User: The target is an acyl carrier protein from Sorangiineae bacterium MSr11954.

Target sequence: MASENDILSVVREIVRGTLKGDMLEDDADIFDAGATSLTVVDLQLQLEERLNRRAPTHRLMASPSIQGWATIYSSAQAGPAT

Starting nanobody, numbered sequentially: EVQLVESGGGLVQAGGSLGLSCSASGLSVRDSILGWYRQAPGKQREFVARIFLLGTTYYADTVKGRFTISRDNAKNTVYLQMNSLKPEDTAVYYCSSIPEDLEEYWGQGTLVTVSS

Computed backbone of the complex, before any changes:
């Protein structure tokens, strides 16, 4: 099982890599950093494949930061939900 | 109207190679999340490969190292190069796209048959 710190590291890597914001703070709003709705879906799919976990798009849109997403994915079930 | 049209399917012997194309209209391949899926008879559709907005790729474990997804933005086309084909790769292959409207679009599929 991935720890919250392991999940945070992966979310940080993918978000910073996609937004090209190497120093993007964990609590920064990713829409302020240039994300669009398509960017959120793109990141969501990358994270699902890296973490083997799913989260609802509306929750990701409502907490649009590295830390917010790490918290969401930390509570998600591993693998496809049954 | 969005259309995705796959081509390049056919019969190939095990160990062989085949290249699939997916021509898009009504959307821009450059600004879309793109993927390939496949469905064997009697089975659920399964993920094969994805190329993300900035060009990062991801593959199902069963095809990793043998298949390559790519795109040509100028031709508005997505490709799947399949090498070292196995009979287990026999399926209808579908391309998919998620453009800016966030709807997922699908092609009609192209049949790939790998004989032993």
């Amino acid at each position: 099982m991935a720890s919250e710190n392991d999940i945070l590291s992966v979310v940080r890597e993918i978000v910073r890599g996609t937004l090209k914001g190497d120093m993007l703070e964990d609590d920064a709003d990713i829409f302020d950093a240039g994300a669009t709705s398509l960017t959120v879906v793109d990141l969501q799919l990358q994270l699902e494949e890296r973490l083997n976990r799913r989260a609802p798009t509306h929750r990701l849109m409502a907490s649009p930061s590295i830390q917010g997403w790490a918290t969401i994915y930390s509570s998600a079930q591993a693998g496809p939900a049954t | 109207e969005v259309q995705l049209v796959e081509s390049g399917g056919g019969l190939v012997q095990a160990g062989g190679s085949l290249g699939l194309s997916c021509s898009a209209s009504g959307l821009s391949v450059r600004d879309s999340i793109l993927g390939w899926y496949r469905q064997a008879p009697g089975k659920q559709r399964e993920f094969v490969a994805r190329i993300f907005l900035l060009g990062t790729t991801y593959y199902a474990d069963t095809v990793k190292g043998r298949f390559t997804i790519s795109r040509d933005n100028a031709k508005n086309t997505v490709y799947l190069q399949m090498n070292s084909l196995k009979p287990e790769d026999t399926a209808v292959y579908y391309c998919s796209s998620i453009p800016e409207d966030l709807e997922e679009y699908w092609g009609q599929g192209t049949l790939v048959t790998v004989s032993s």

Expert: All structures and effects on binding here are computed, not measured.

User: What happens with Ile33→Thr and Tyr58→Leu in the nanobody?

Expert: The modelled interaction gets much weaker, and no reliable complex is predicted. Ile33, in CDR1, packed against the target's helical Leu38, Val41, Asp42 and Leu45, while Tyr58, in CDR2, lay against target Glu49. Small, polar threonine probably suits that largely hydrophobic patch poorly, though either replacement could be responsible.

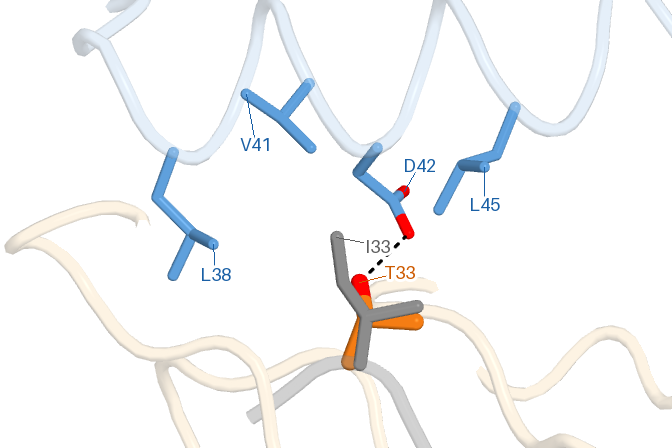
Ile33→Thr by target Leu38, Val41, Asp42 and Leu45, with the old side chain gray, the new one orange and target residues blue. Throughout, dashed lines are the polar contacts of just the one model drawn; some don't hold up in repeat predictions, and the text doesn't count them.

User: How about Phe52→Tyr, Leu54→Arg and Glu104→Thr?

Expert: This mutant strengthens the modelled interaction and becomes the best design so far. In CDR2, Tyr52 keeps phenylalanine's packing on target Asp42, Leu45 and Gln46 and adds a hydrogen bond to Leu45's backbone. Leu54 touched target Thr18; the longer arginine also reaches Lys20 and hydrogen-bonds to the backbone of Gly17 and Thr18. Position 104 makes no steady contact either way. The new hydrogen bonds plausibly help, but no replacement is isolated.

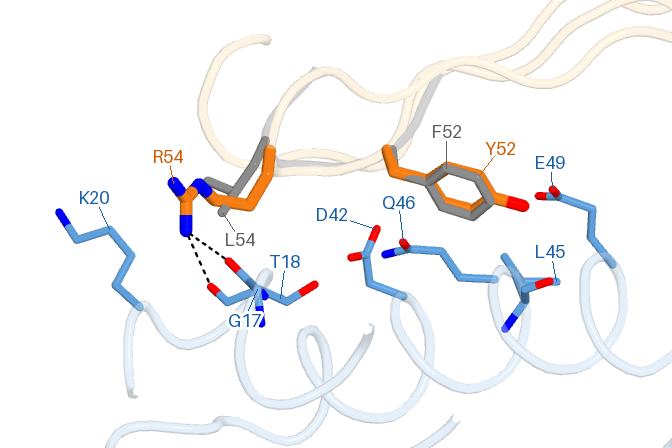
Phe52→Tyr and Leu54→Arg near target Gly17, Thr18, Lys20, Asp42, Leu45 and Gln46.

User: And Ile33→Val with Tyr52→Trp?

Expert: The modelled interaction is far weaker than in the best design so far, with no dependable pose. Both old side chains rested on target Asp42 and Leu45. Valine may leave a gap there, and tryptophan may be too bulky.

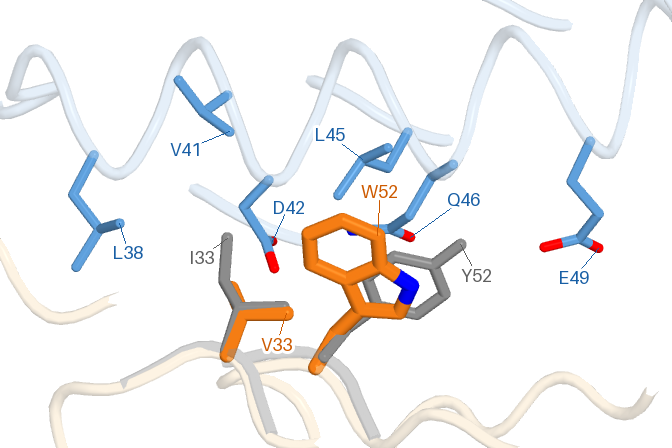
Ile33→Val and Tyr52→Trp overlaid on the earlier pose, near target Leu38, Asp42, Leu45 and Gln46.

User: What do Leu53→Ala and Leu102→Glu do?

Expert: They weaken the modelled interaction sharply, leaving the pose uncertain. Leu53, in CDR2, packed on target Leu38 and Asp42, its backbone hydrogen-bonding to Asp42. Leu102, in CDR3, covered target Ser37 and Leu38. Shortening one and charging the other probably strips hydrophobic cover from Leu38.

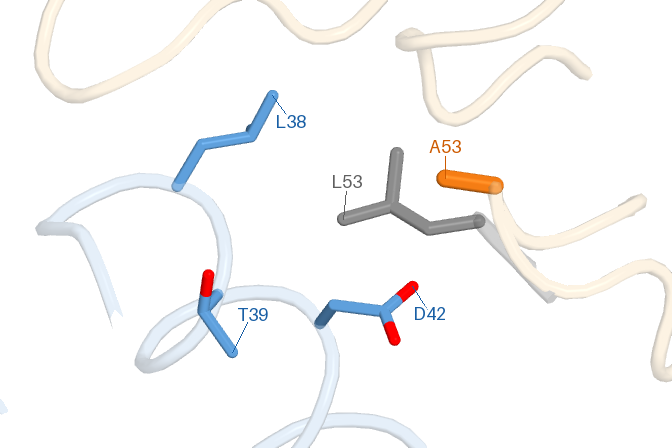
Leu53→Ala overlaid on the earlier pose, near target Leu38, Thr39 and Asp42.

User: What about Ile33→Leu and Leu53→Lys?

Expert: The modelled interaction becomes much weaker, without a trustworthy pose. Leucine keeps Ile33's size but branches differently, which may spoil the fit. Lysine could in principle pair with target Asp42, but would also bring a charge beside hydrophobic Leu38.

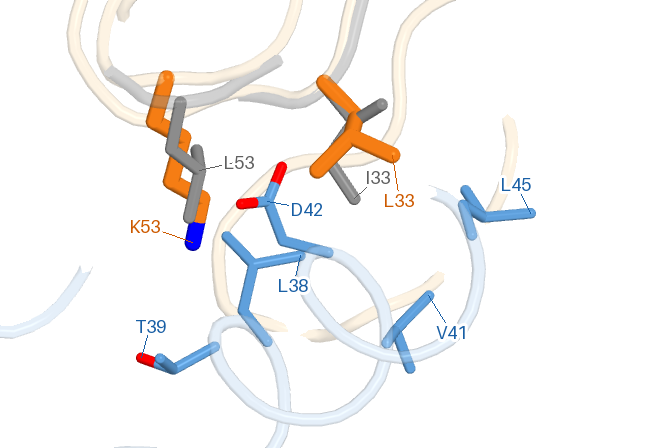
Ile33→Leu and Leu53→Lys overlaid on the earlier pose, near target Leu38, Val41, Asp42 and Leu45.

User: How does Ser28→Ile with Arg54→Thr fare?

Expert: The modelled interaction gets weaker. Thr54 still touches target Thr18 but loses arginine's backbone hydrogen bonds and its contact with Lys20. The binder's Tyr52 also loses its hydrogen bond. Position 28 has no steady contact before or after, so the shorter side chain at 54 is the likelier cause.

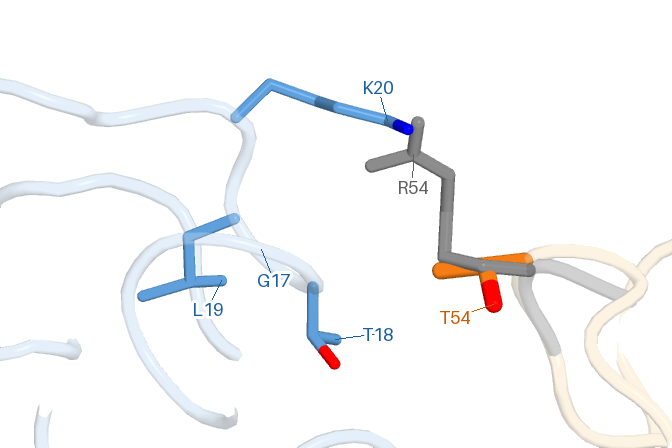
Arg54→Thr near target Gly17, Thr18 and Lys20.

User: And Tyr58→Leu with Leu102→Ser?

Expert: A large drop in the modelled interaction follows, and the binder finds no convincing placement. Serine is probably too small and polar to cover target Leu38 as Leu102 did. Losing the tyrosine against target Glu49 may also contribute.

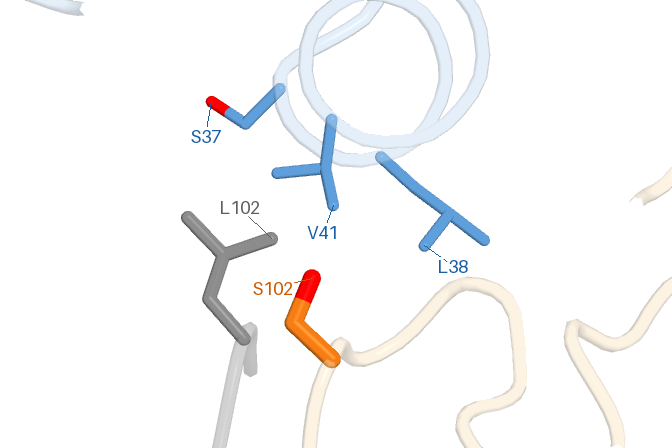
Leu102→Ser near target Ser37, Leu38 and Val41.

User: What comes of Ile98→Thr and Leu102→Pro?

Expert: The modelled interaction weakens greatly, with no reliable pose. Ile98 only grazed target Leu38, whereas Leu102 packed against it. Proline has less reach and restricts the backbone, so it may reshape CDR3.

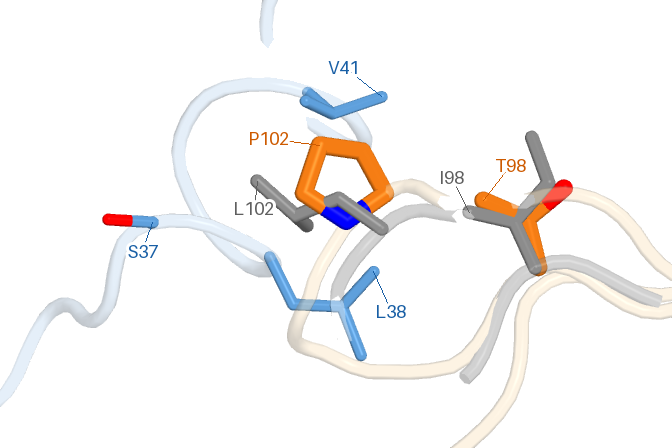
Ile98→Thr and Leu102→Pro overlaid on the earlier pose, near target Ser37, Leu38 and Val41.

User: How about Glu100→Tyr and Leu102→Asn?

Expert: This mutant's modelled interaction is far weaker, and its pose is unresolved. Both original CDR3 residues leaned on target Leu38. Asparagine is near leucine's size but polar, and the tyrosine ring may crowd the site.

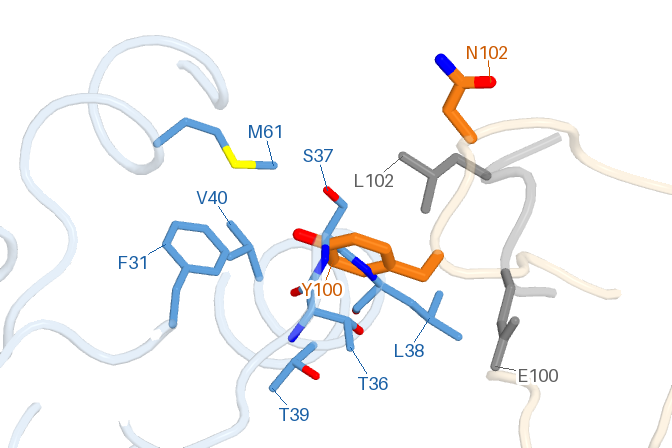
Glu100→Tyr and Leu102→Asn overlaid on the earlier pose, near target Ser37, Leu38 and Thr39.

User: What happens with Arg54→Gly and Glu100→Ala?

Expert: They make the modelled interaction weaker. Glycine gives up arginine's contacts with target Gly17, Thr18 and Lys20, and Ala100 only brushes target Leu38, where glutamate packed. Either loss could matter.

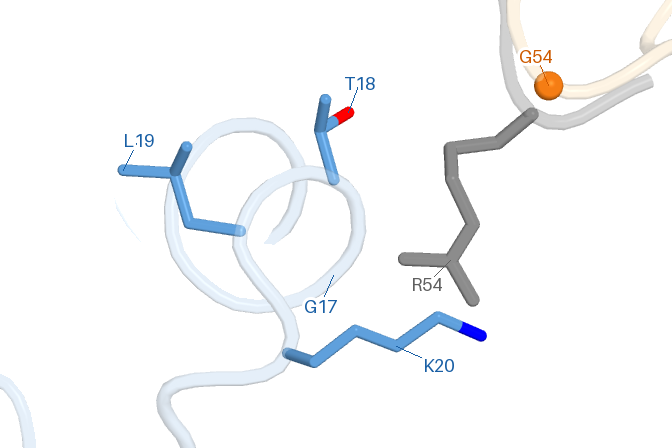
Arg54→Gly near target Gly17, Thr18 and Lys20.

User: And Tyr52→Ile, Glu100→Val and Leu102→Met?

Expert: The modelled interaction is much weaker, and no clear pose emerges. The new side chains are all hydrophobic, but shape probably matters too. Isoleucine lacks the flat ring that lay across target Asp42, Leu45 and Gln46, while the other replacements alter the cover over target Leu38.

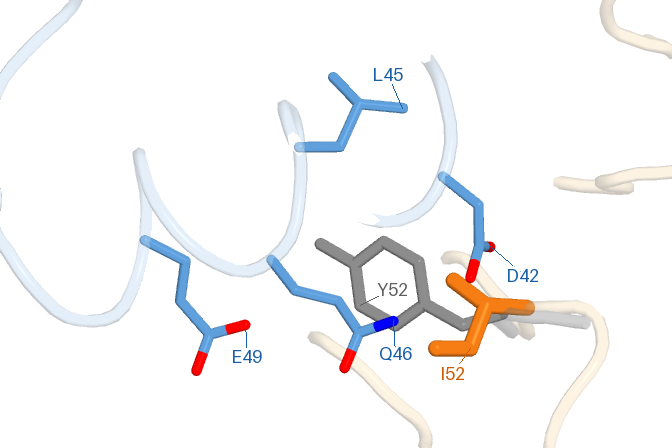
Tyr52→Ile overlaid on the earlier pose, near target Asp42, Leu45, Gln46 and Glu49.

User: What do Thr56→Ser and Glu103→Asn do?

Expert: The modelled interaction gets stronger, making this the best design so far. Ser56, in CDR2, lightly touches target Gln46, where threonine had no steady contact. Position 103 has none either way. Removing a negative charge might suit this acidic target, but the contacts explain little.

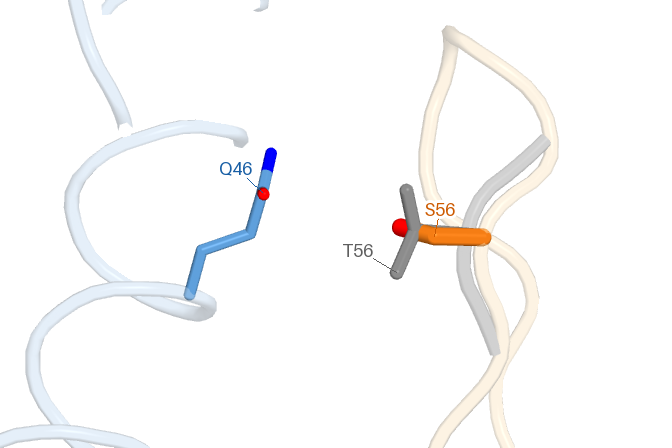
Thr56→Ser near target Gln46.

User: What about Asp31→Asn, Leu34→Asn and Pro99→Gly?

Expert: The modelled interaction is essentially unchanged, so these are not kept. Positions 31 and 99 skim target Leu38 before and after, and 34 makes no steady contact, which fits their apparent tolerance.

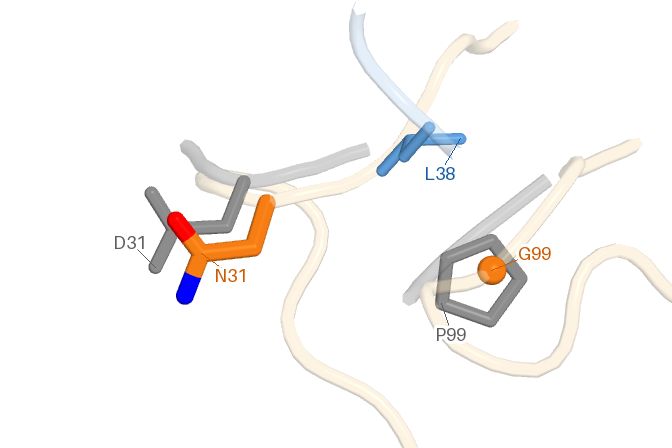
Asp31→Asn and Pro99→Gly near target Leu38.

User: How does Ile33→Tyr with Leu53→Asn fare?

Expert: It leaves the modelled interaction far weaker, with no credible pose. Tyrosine may not fit isoleucine's space against target Leu38, Val41 and Leu45, and asparagine puts a polar group where Leu53 met Leu38.

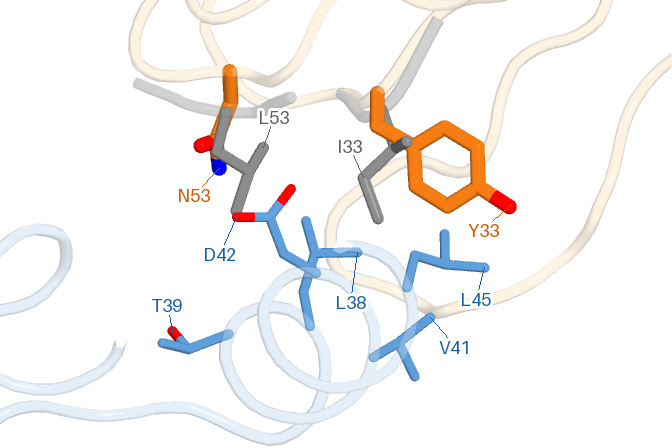
Ile33→Tyr and Leu53→Asn overlaid on the earlier pose, near target Leu38, Val41, Asp42 and Leu45.

User: And Leu34→Asn with Tyr58→Asp?

Expert: The modelled interaction strengthens, and this mutant is now the best design so far. Asp58 packs against target Glu49 as tyrosine did, but brings like charges together, so the contacts do not explain the gain. Asn34 still has no steady contact. It appeared in the previous neutral mutant, which hints at Asp58 without proving it.

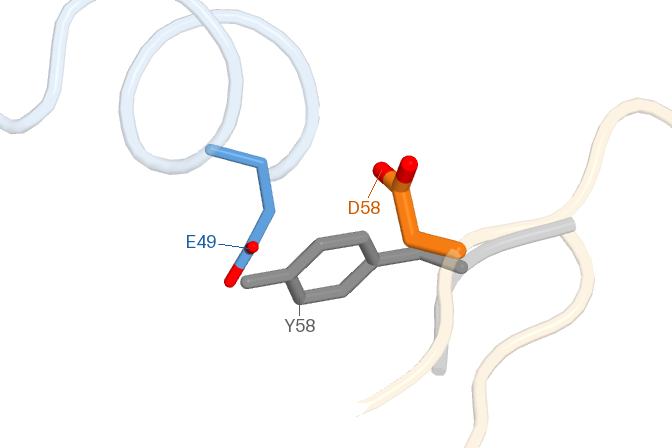
Tyr58→Asp near target Glu49.

User: What comes of Arg30→Glu, Arg54→Gly and Thr104→Glu?

Expert: The result is a weaker modelled interaction. In the best design so far, Arg54 hydrogen-bonds to target Thr18's backbone and packs on Thr18 and Lys20, despite lysine's like charge. Glycine loses all of this. Neither new glutamate makes steady contact, though their charge may be unfavorable near an acidic target.

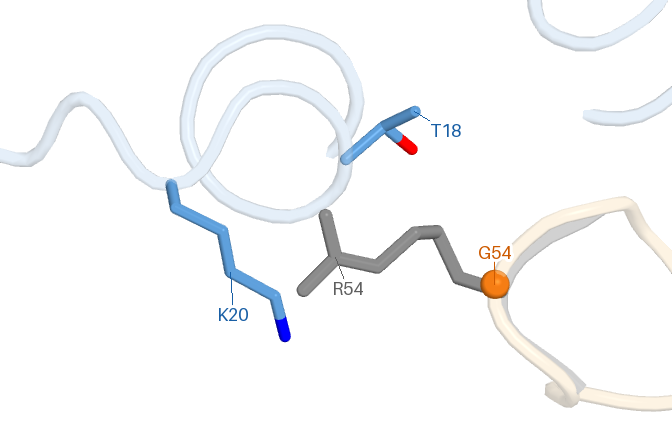
Arg54→Gly near target Thr18 and Lys20.

User: How about Ile33→Val and Arg54→Ser?

Expert: The modelled interaction weakens. Val33 keeps target Asp42 but loses Leu38, Val41 and Leu45, suggesting that isoleucine's extra carbon matters for reaching the hydrophobic patch. Ser54 also lets go of target Thr18 and Lys20, so the blame may be shared.

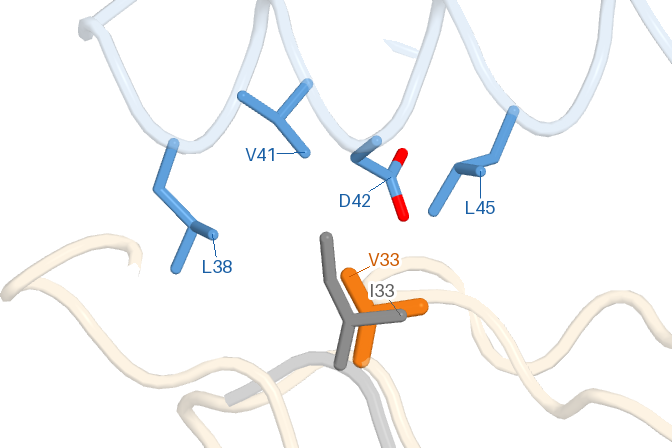
Ile33→Val near target Leu38, Val41, Asp42 and Leu45.

User: What happens with Ser56→His and Asp58→Arg?

Expert: The modelled interaction gets much weaker. His56 grazes target Gln46 as serine did. Arg58 forms a salt bridge with target Glu49, but the binder's Arg50 loses its own bridge to that residue. The arginines may compete, so an attractive new charge pair could come at the cost of a more useful one.

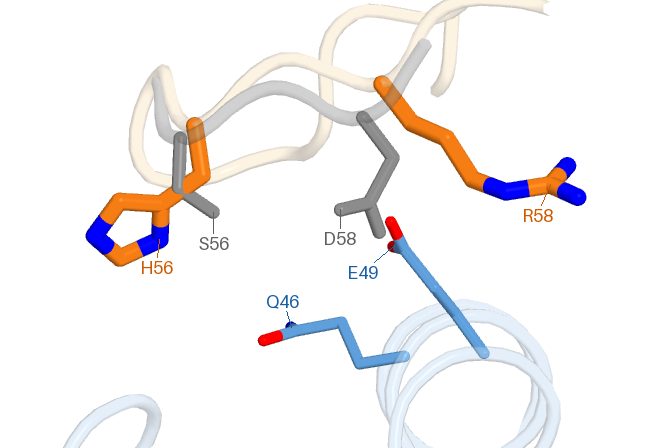
Ser56→His and Asp58→Arg near target Gln46 and Glu49.

User: And Tyr52→Ser with Arg54→Asp?

Expert: These weaken the modelled interaction greatly. Ser52 hydrogen-bonds to target Asp42 and Gln46, but the ring's packing is gone, and Asp54 scarcely reaches target Thr18. The binder's Arg50 also loses its salt bridge to target Glu49, and Asp58 its packing there. The new hydrogen bonds apparently cannot compensate.

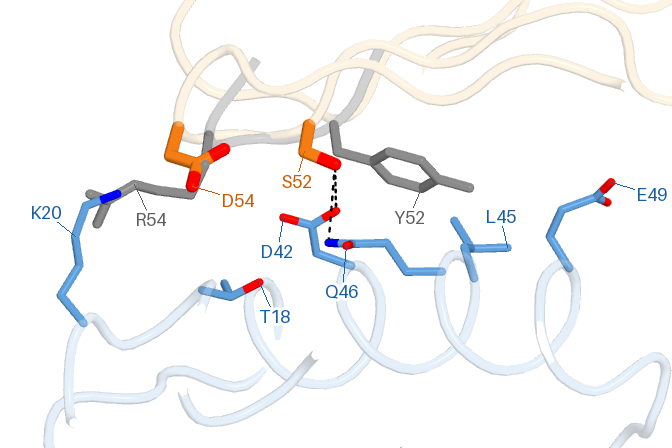
Tyr52→Ser and Arg54→Asp near target Thr18, Lys20, Asp42, Leu45 and Gln46.

User: Which design is best overall, and what does this target want?

Expert: The best carries Leu34→Asn, Phe52→Tyr, Leu54→Arg, Thr56→Ser, Tyr58→Asp, Glu103→Asn and Glu104→Thr. Its modelled interaction is far stronger than the starting design's, and its interface is confidently predicted.

Final sequence: EVQLVESGGGLVQAGGSLGLSCSASGLSVRDSINGWYRQAPGKQREFVARIYLRGSTDYADTVKGRFTISRDNAKNTVYLQMNSLKPEDTAVYYCSSIPEDLNTYWGQGTLVTVSS

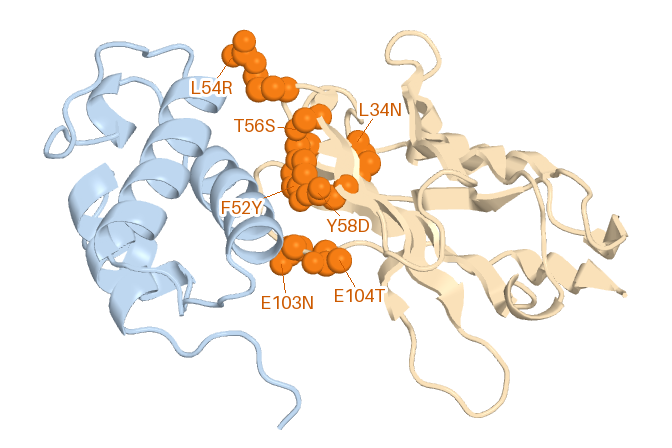
The final complex, with the target pale blue, the binder pale orange and side chains that differ from the start as orange spheres.

The predictions favor closely fitting hydrophobic side chains around target Leu38, Val41 and Leu45, supplied by the binder's Ile33, Leu53 and Leu102. Every mutant altering one of these fared worse, though always alongside other replacements.

They also favor a tyrosine-sized ring at binder position 52, across target Asp42, Leu45 and Gln46; its hydroxyl's hydrogen bond is absent from the final model. Arg54 supplies reach and a hydrogen bond toward target Thr18, and Arg50 pairs with target Glu49. The small Ser56 and Asp58 accompany gains that the contacts leave largely unexplained.

The predictions argue against shrinking, enlarging or adding polarity to the hydrophobic trio, removing the ring at 52, shortening Arg54, or placing a rival arginine at 58.